# Nanobody variants against a Pvc16 N-terminal domain-containing protein

The target was a Pvc16 N-terminal domain-containing protein from Pseudomonadota.

Target sequence: MSQPNSDGGRVLRSVSESLRRLIRHHIPELQAESAVVFDSPGEIDSQEETRLSLYLYQTELNPYLRNLAPSLTRQAGAERQPTALKLTPAPLVVDLLYLMVPYARSAELELVLVDQLVRLFHDVAQLSGEWLDPVLKRSGNDNIAIVPDSGSIDTLRNIWAGFPNKTYKLTKLYTLSPVRIPSGLDLQADMVTQVDPAYLELP

Starting nanobody (numbered sequentially, like the target): QVQLVESGGGLVQPRGSLRLSCAASGFTSSVSFYSWYRQAPGKEREMVSTIYVKDGSTNYSDSVKGRFTISRDNAKNTVYLHMNSLKPEDTAVYYCNALLPSGDPWGQGTQVTVSS

Computed backbone of the complex, before any changes:
């Protein structure tokens, strides 16, 4: 009886948490626990406290890695003659699209925050190493690029149309890519039997 | 992994003073900020003070400026909150927090009660 891999259910939160820690660590005005929030601009009512809306507004299938093959690994006691192979289905590979909107008492301070964000992600263009939540490392994510999106005025207008009764604010868009979400399925194959894992259909 | 243990809370009269301590242990070399937060009954946890490990700069919420001082002793891996001119509204559980690349662990808290 296979048991679902619970790490797959936490990947999006773990990427968001890793990104939040990176921001909090490098931008002192945003270091407080309440400063970087996952709430959308539609949920933020006050500018008296300095805050950053770090909102995951879209997920997309990664166009280059969406058709990966399942992998085969040897099971415990594996030497030259292992007794079994573990068939691991291909991960779901996505791109995560974030918006970042600063809130502060003045527009001048909001510009300072944007300057700091743009510089941060110029200098740190990926989540890797100690910045990766352990859930991400266990899920096959060693490096996640932080790619700035140019964001047309039309794109920003369409996004902000989703926040009724909120005035447009300076918005930065970033894509985190690629993000691997492991399958929850666990399959077993006999090593003495010829198996073509590229054609296995998983339940 | 960083572990934090707070101490020094207690019952104090208005306008009195207390010093809270937060002993940090484990892999503390990556800590960027140490902070004190507090949570009064029925209220959300709020930031009180923070200290930036890199340069020692400090920040305070408006409600405690001029009354509270955060400091750090590198040799002992201990962060202090010196609280003066205490008011009944300062009554809360006080928590120490550390910010690291790998996470932001919390202590279990220490109770401060300011009563007349």
């Amino acid at each position: 009886m296979s048991q679902p891999n619970s790490d797959g259910g936490r990947v999006l939160r773990s990427v968001s948490e890793s990104l939040r820690r990176l921001i909090r660590h490098h931008i002192p005005e945003l270091q407080a626990e309440s400063a970087v929030v996952f709430d959308s601009p539609g949920e933020i009512d006050s500018q008296e406290e300095t805050r950053l809306s770090l909102y995951l507004y879209q997920t997309e299938l990664n166009p280059y890695l969406r058709n990966l093959a399942p992998s085969l690994t040897r099971q415990a006691g594996a030497e030259r003659q292992p007794t079994a192979l573990k068939l691991t289905p291909a991960p779901l590979v996505v791109d995560l699209l974030y918006l970042m909107v600063p809130y502060a008492r003045s527009a001048e301070l909001e510009l300072v925050l944007v300057d700091q964000l743009v510089r941060l992600f110029h200098d740190v263009a990926q989540l890797s190493g100690e910045w990766l939540d352990p859930v991400l490392k266990r899920s096959g994510n060693d490096n996640i690029a932080i790619v700035p999106d140019s964001g047309s005025i039309d794109t920003l207008r369409n996004i902000w149309a989703g926040f009724p009764n909120k005035t447009y604010k300076l918005t930065k868009l970033y894509t985190l890519s690629p993000v691997r979400i492991p399958s929850g399925l666990d399959l077993q194959a006999d090593m003495v039997t010829q198996v073509d894992p590229a054609y296995l259909e998983l339940p | 992994q960083v572990q934090l243990v707070e101490s020094g809370g207690g019952l104090v009269q208005p306008r009195g003073s207390l010093r809270l301590s937060c002993a940090a242990s484990g892999f503390t070399s990556s800590v960027s900020f140490y902070s004190w937060y507090r949570q009064a009954p029925g209220k959300e946890r709020e930031m009180v003070s923070t200290i930036y490990v890199k340069d020692g700069s400090t920040n305070y919420s408006d409600s405690v400026k001029g009354r509270f001082t955060i400091s750090r002793d590198n040799a002992k891996n201990t962060v202090y909150l010196h609280m003066n001119s205490l008011k009944p509204e300062d009554t809360a559980v006080y928590y120490c927090n550390a910010l690291l690349p790998s996470g932001d662990p919390w202590g279990q808290g220490t109770q401060v009660t300011v009563s007349s």

All structures and effects on binding described here were computed, not measured.

## CDR1 and CDR3 around target H25

The variant combining S30P and F33M in CDR1 was a far poorer predicted binder than the starting design, which served as the template. In the template, binder S30 only grazed target H25 and E130, while the ring of F33 lay against target H25, P28 and Q31. The variant could not be placed reliably on the target. Proline may have distorted the loop, or flexible methionine may have been a poor substitute for a flat ring, but the effects could not be separated.

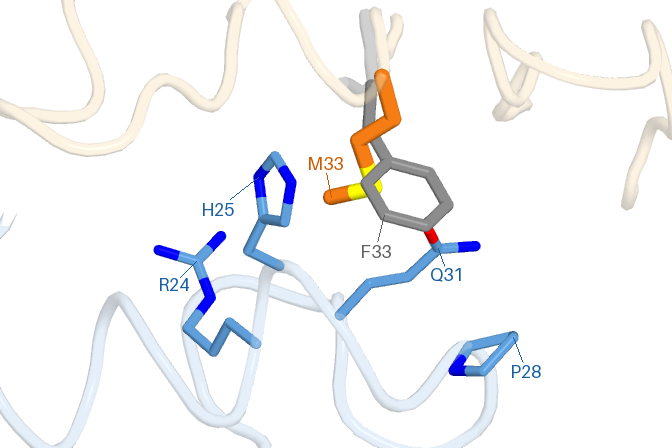
Close-up of F33M with target R24, H25, P28 and Q31, showing the old side chain in gray, the new one in orange and the target's residues in blue. Throughout, dashed lines are the polar contacts of just the one model drawn; some don't hold up in repeat predictions, and the text doesn't count them.

With P101L in CDR3, predicted binding was much weaker. Binder P101 had rested against target H25, E130 and W131, and its backbone had formed a hydrogen bond to target R21. No dependable binding mode emerged with leucine. Proline restricts the backbone as well as offering a nonpolar surface, so it may have held the loop in a shape that suited these residues.

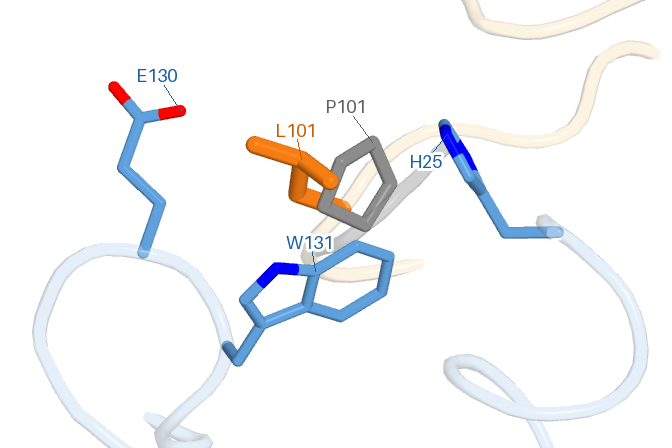
Close-up of P101L with target H25, E130 and W131.

The CDR1 replacement S30E left predicted binding essentially unchanged. Serine had been marginally in touch with target H25 and E130, and glutamate merely brushed H25, suggesting a peripheral position. Binder F33 lost its contact with H25 and binder S35 its hydrogen bond to target Q31, at no evident net cost. The replacement was not retained.

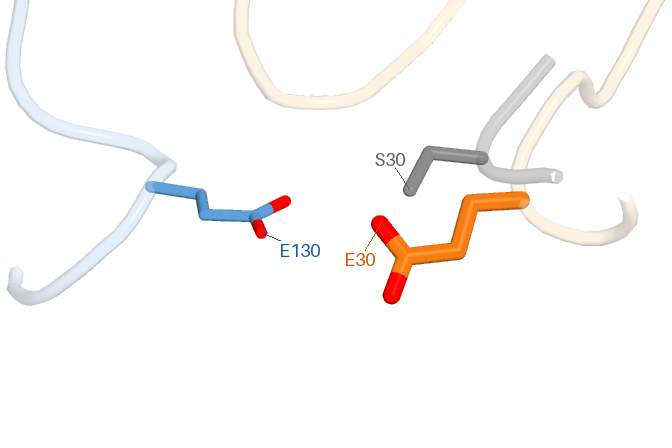
Close-up of S30E with target E130.

P101F gave a much poorer predicted binder. An aromatic ring could in principle stack with target H25 or W131, both of which the proline had touched, but the position of this variant on the target was uncertain. As with leucine, the likely explanation was that a larger hydrophobic side chain could not reproduce the compact shape and restricted backbone of proline.

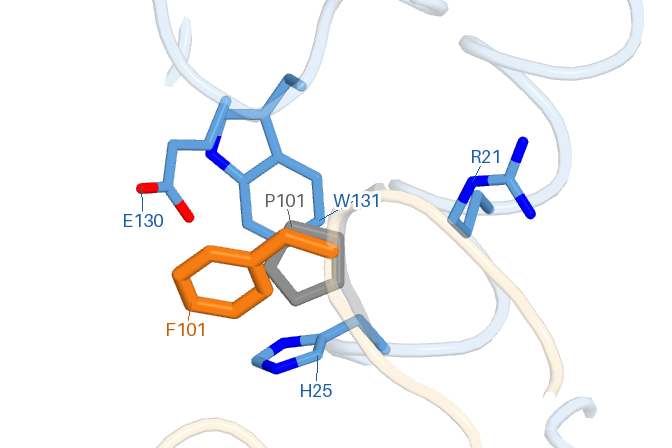
Close-up of P101F with target R21, H25, E130 and W131.

When P101F was paired with D104N, also in CDR3, predicted binding was again far weaker than for the template. Binder D104 had formed a salt bridge with target R24, which neutral asparagine cannot do. The modelled complex was unreliable, however, as it had been with P101F alone, so the variant did not reveal how much that charge mattered.

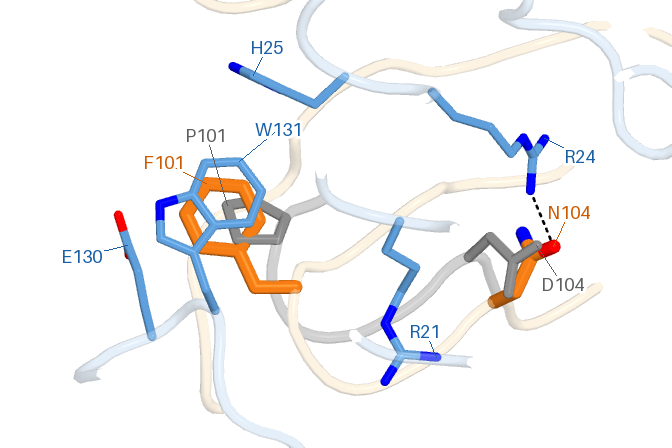
Close-up of P101F and D104N with target R21, R24, H25, E130 and W131.

The replacements F33P and S35P, in CDR1, together made a far poorer predicted binder. They removed both the ring that met target H25, P28 and Q31 and the serine that was hydrogen-bonded to Q31, and no credible arrangement on the target was found. Proline lacks a backbone NH, so local folding may also have suffered. Neither replacement could be singled out, and the starting design remained the template.

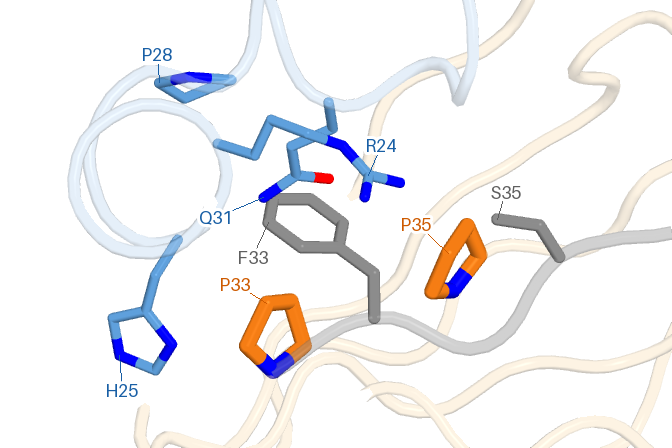
Close-up of F33P and S35P with target R24, H25, P28 and Q31.

## The surface facing target P28 and Q31

Predicted binding was stronger with Y52R in CDR2. The tyrosine had made no persistent contact with the target, whereas the arginine lay against target P28. Its long, flexible side chain probably reached a surface that the rigid aromatic ring could not, and its aliphatic portion would suit a proline neighbor. This variant became the template.

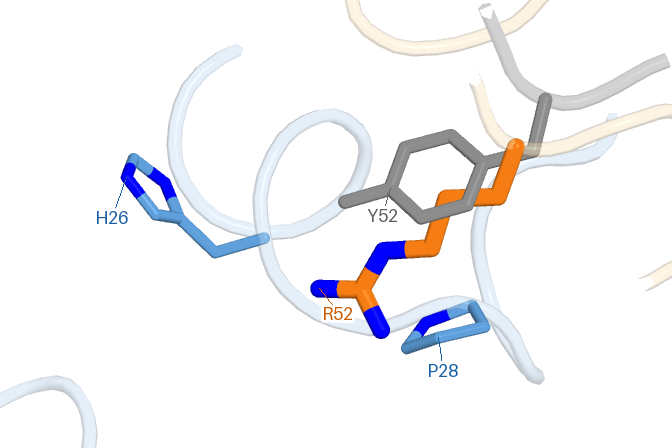
Close-up of Y52R with target H26 and P28.

Adding F33I in CDR1 and L100M in CDR3 produced a much poorer predicted binder. In the new template, binder F33 touched target P28 and Q31, but isoleucine retained only Q31. Binder L100 had skimmed target R21 and H25, and methionine skimmed only R21. Binder S35 lost its hydrogen bond to Q31, and P101 its contact with H25. New contacts, from binder R52 to the H25 backbone and from L99 to R21, evidently did not compensate.

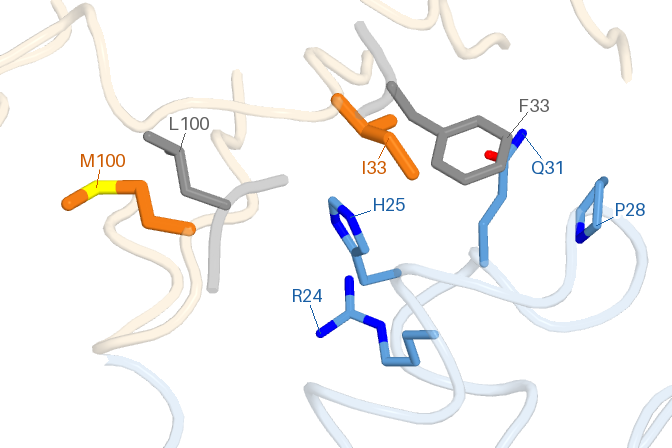
Close-up of F33I and L100M with target R24, H25, P28 and Q31.

F33I alone also made predicted binding far weaker, so L100M was not needed for a large loss. Isoleucine again touched target Q31 but not P28, and the hydrogen bond from binder S35 to Q31 disappeared. In the framework, Y37 lost its packing with target E33 and R45 its salt bridge to that residue. Binder Y37 gained a hydrogen bond to the backbone of target S34, T50 met target A32, and R52 bonded to the target H25 backbone. This rearrangement suggested that the phenyl ring helped to seat the whole binding face, and the Y52R template was kept.

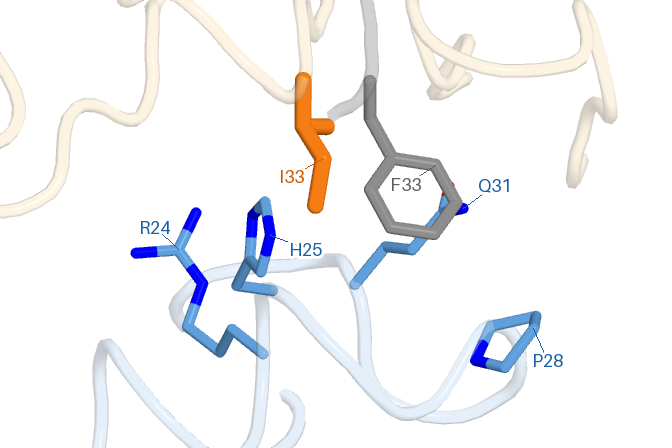
Close-up of F33I with target R24, H25, P28 and Q31.

## CDR3 beside the helical arginines

D104E was about as good a predicted binder as the template and was not adopted. Glutamate preserved the negative charge and the salt bridge with target R24, but its extra length brought no new partner. A separate salt bridge, between binder D62 and target R105, was lost without an apparent net penalty.

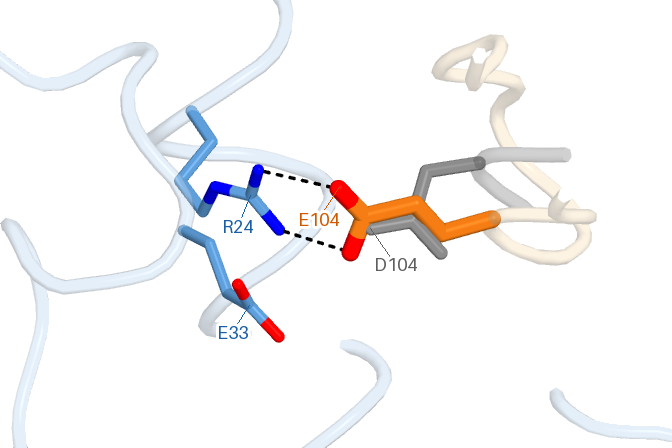
Close-up of D104E with target R24 and E33.

For S102D, predicted binding was weaker. Aspartate, like the serine before it, made only glancing contact with target R21 and E130, and the salt bridge from binder D62 to target R105 was lost. Since that loss had been tolerated with D104E, it was an unlikely sole cause. The new carboxylate may instead have sat unfavorably near acidic E130 without pairing with R21.

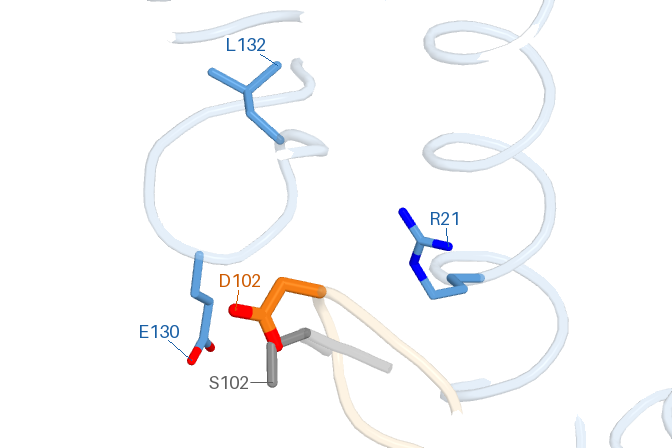
Close-up of S102D with target R21, E130 and L132.

S102D and D104E together yielded a far better predicted binder. Binder D102 now rested against target P134, in place of the serine's slight contacts with R21 and E130, and binder E104 formed salt bridges with target R20 as well as R24. Binder R52 gained a hydrogen bond to the target H25 backbone, and L99 came against target R21. The contacts from binder F33 to P28, S35 to Q31 and D62 to R105 were lost.

Neither replacement had helped alone, so the gain belonged to the pair. A plausible reading was that together they let CDR3 settle differently, with the aspartate better accommodated and the longer glutamate within reach of R20. This variant, which also carried Y52R, became the template.

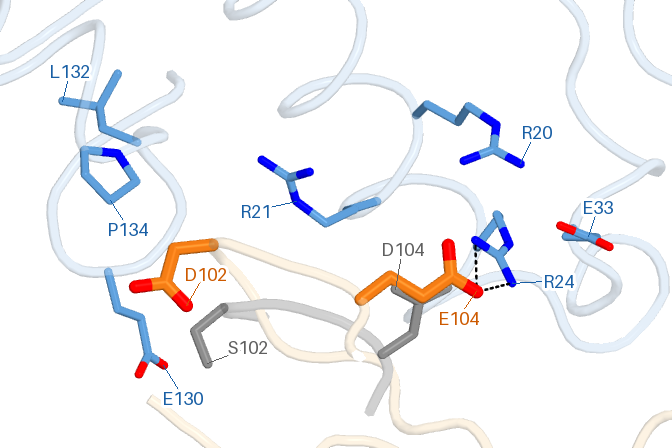
Close-up of S102D and D104E with target R20, R21, R24, E33, E130, L132 and P134.

## CDR1 and CDR2 at target H25 and Q31

Predicted binding was much weaker with S32T in CDR1 and R52N in CDR2. Threonine kept the serine's hydrogen bond and packing with target H25. Asparagine lost the arginine's hydrogen bond to the H25 backbone and made no lasting contact, probably because it was too short. The contacts pointed to R52N as the likelier cause, although neither replacement was examined alone.

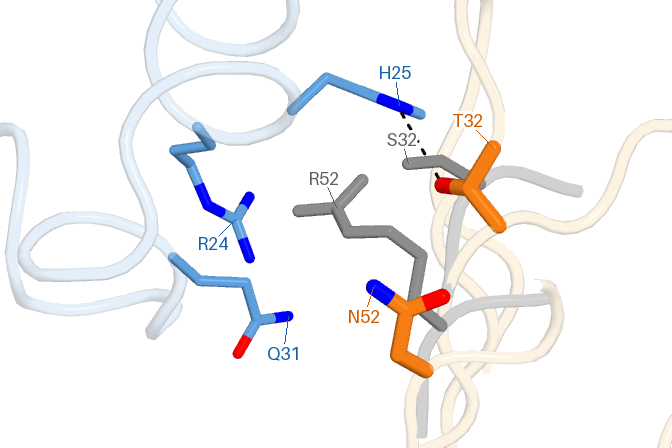
Close-up of S32T and R52N with target R24, H25 and Q31.

The F33N variant was a far poorer predicted binder. Phenylalanine had lain against target Q31, and asparagine formed a hydrogen bond to it instead. Binder R52 also came into contact with Q31, but T50 lost its hydrogen bond there and L99 lost contact with target H25. A small polar group apparently could not replace the ring's broad surface, even beside a polar target residue.

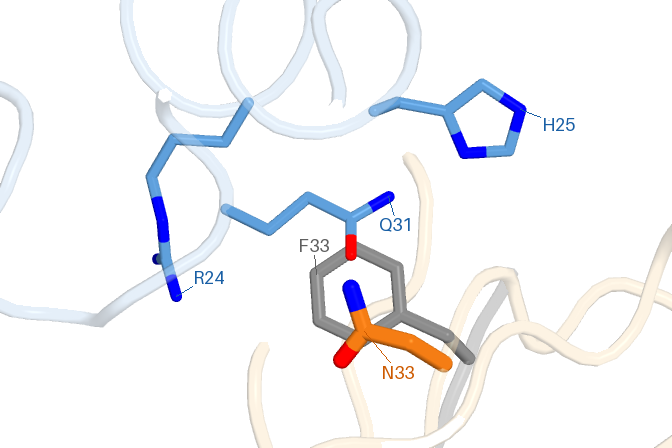
Close-up of F33N with target R24, H25 and Q31.

F33T likewise led to much weaker predicted binding. Threonine both touched target Q31 and hydrogen-bonded to it, yet the bonds from binder T50 to Q31 and from R52 to the H25 backbone were lost, along with the contact between binder L99 and target R21. Taken with isoleucine and asparagine, this suggested that smaller side chains at position 33, whatever their polarity, failed to support the surrounding interface.

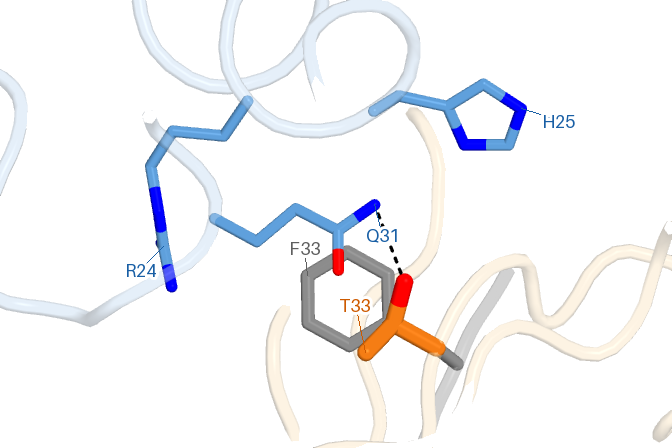
Close-up of F33T with target R24, H25 and Q31.

## CDR3 positions 99 and 102

Introducing L99Y gave a much poorer predicted binder. Leucine had fitted against target R21, R24 and H25, all in a helix, and tyrosine kept these contacts while adding a hydrogen bond to the R21 backbone. The contacts therefore did not explain the loss. Crowding by the larger ring was one possibility.

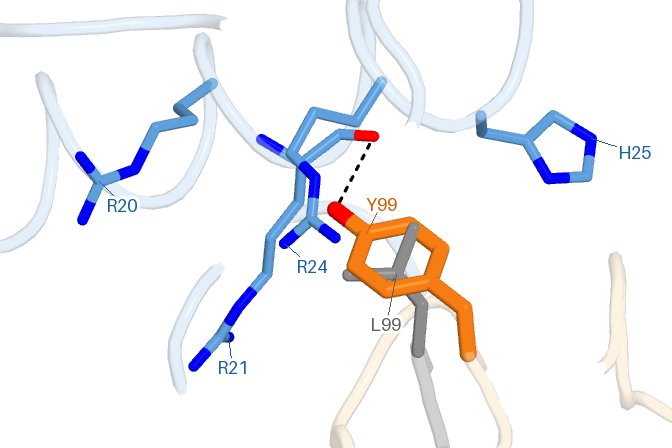
Close-up of L99Y with target R20, R21, R24 and H25.

With D102P, predicted binding was far weaker. Proline gave up the aspartate's contact with target P134 and only brushed R21 and E130. Binder R52 lost its hydrogen bond to the H25 backbone and L99 its contact with R21, while F33 regained target P28 and P101 regained H25. The pattern resembled that of the earlier Y52R template, suggesting that proline did not support the arrangement reached with D102 and E104 together. The replacement was not kept.

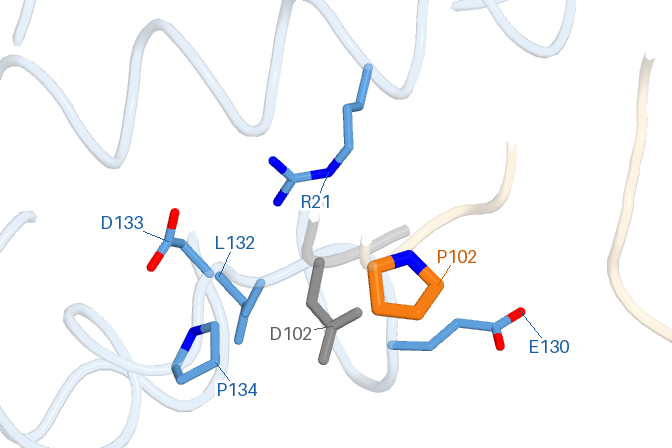
Close-up of D102P with target R21, E130, L132, D133 and P134.

## The interface as a whole

The best design carried Y52R, S102D and D104E. It was a far better predicted binder than the starting nanobody, and its interface was modelled with confidence.

Final sequence: QVQLVESGGGLVQPRGSLRLSCAASGFTSSVSFYSWYRQAPGKEREMVSTIRVKDGSTNYSDSVKGRFTISRDNAKNTVYLHMNSLKPEDTAVYYCNALLPDGEPWGQGTQVTVSS

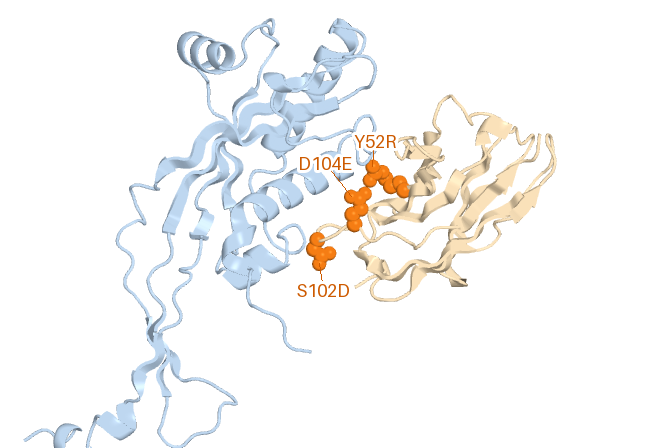
The whole final complex, with the target in pale blue, the binder in pale orange and the side chains that differ from the start as orange spheres.

Along the target helix bearing R20, R21, R24 and H25, the predictions favored leucine at binder position 99 and a compact, rigid proline at 101, which also met target E130 and W131. They favored glutamate at 104, paired with R20 and R24, in combination with aspartate at 102 against target P134. Target H25 accepted a small hydroxyl-bearing side chain at binder position 32, while a long arginine at 52 reached its backbone.

At the target loop from Q31 to E33, the predictions favored phenylalanine at binder position 33, against Q31. Binder T50 and N59 supplied hydrogen bonds to Q31, framework M47 met target A32, and framework Y37, R45 and W106 engaged target E33. These supporting residues were never varied, so their individual importance remained untested.

The predictions argued against smaller side chains at binder position 33, bulkier ones at 99 or 101, proline at 102, aspartate at 102 without glutamate at 104, and probably a short side chain at 52. An added hydrogen bond at 33 or 99 did not make up for a change in side-chain shape.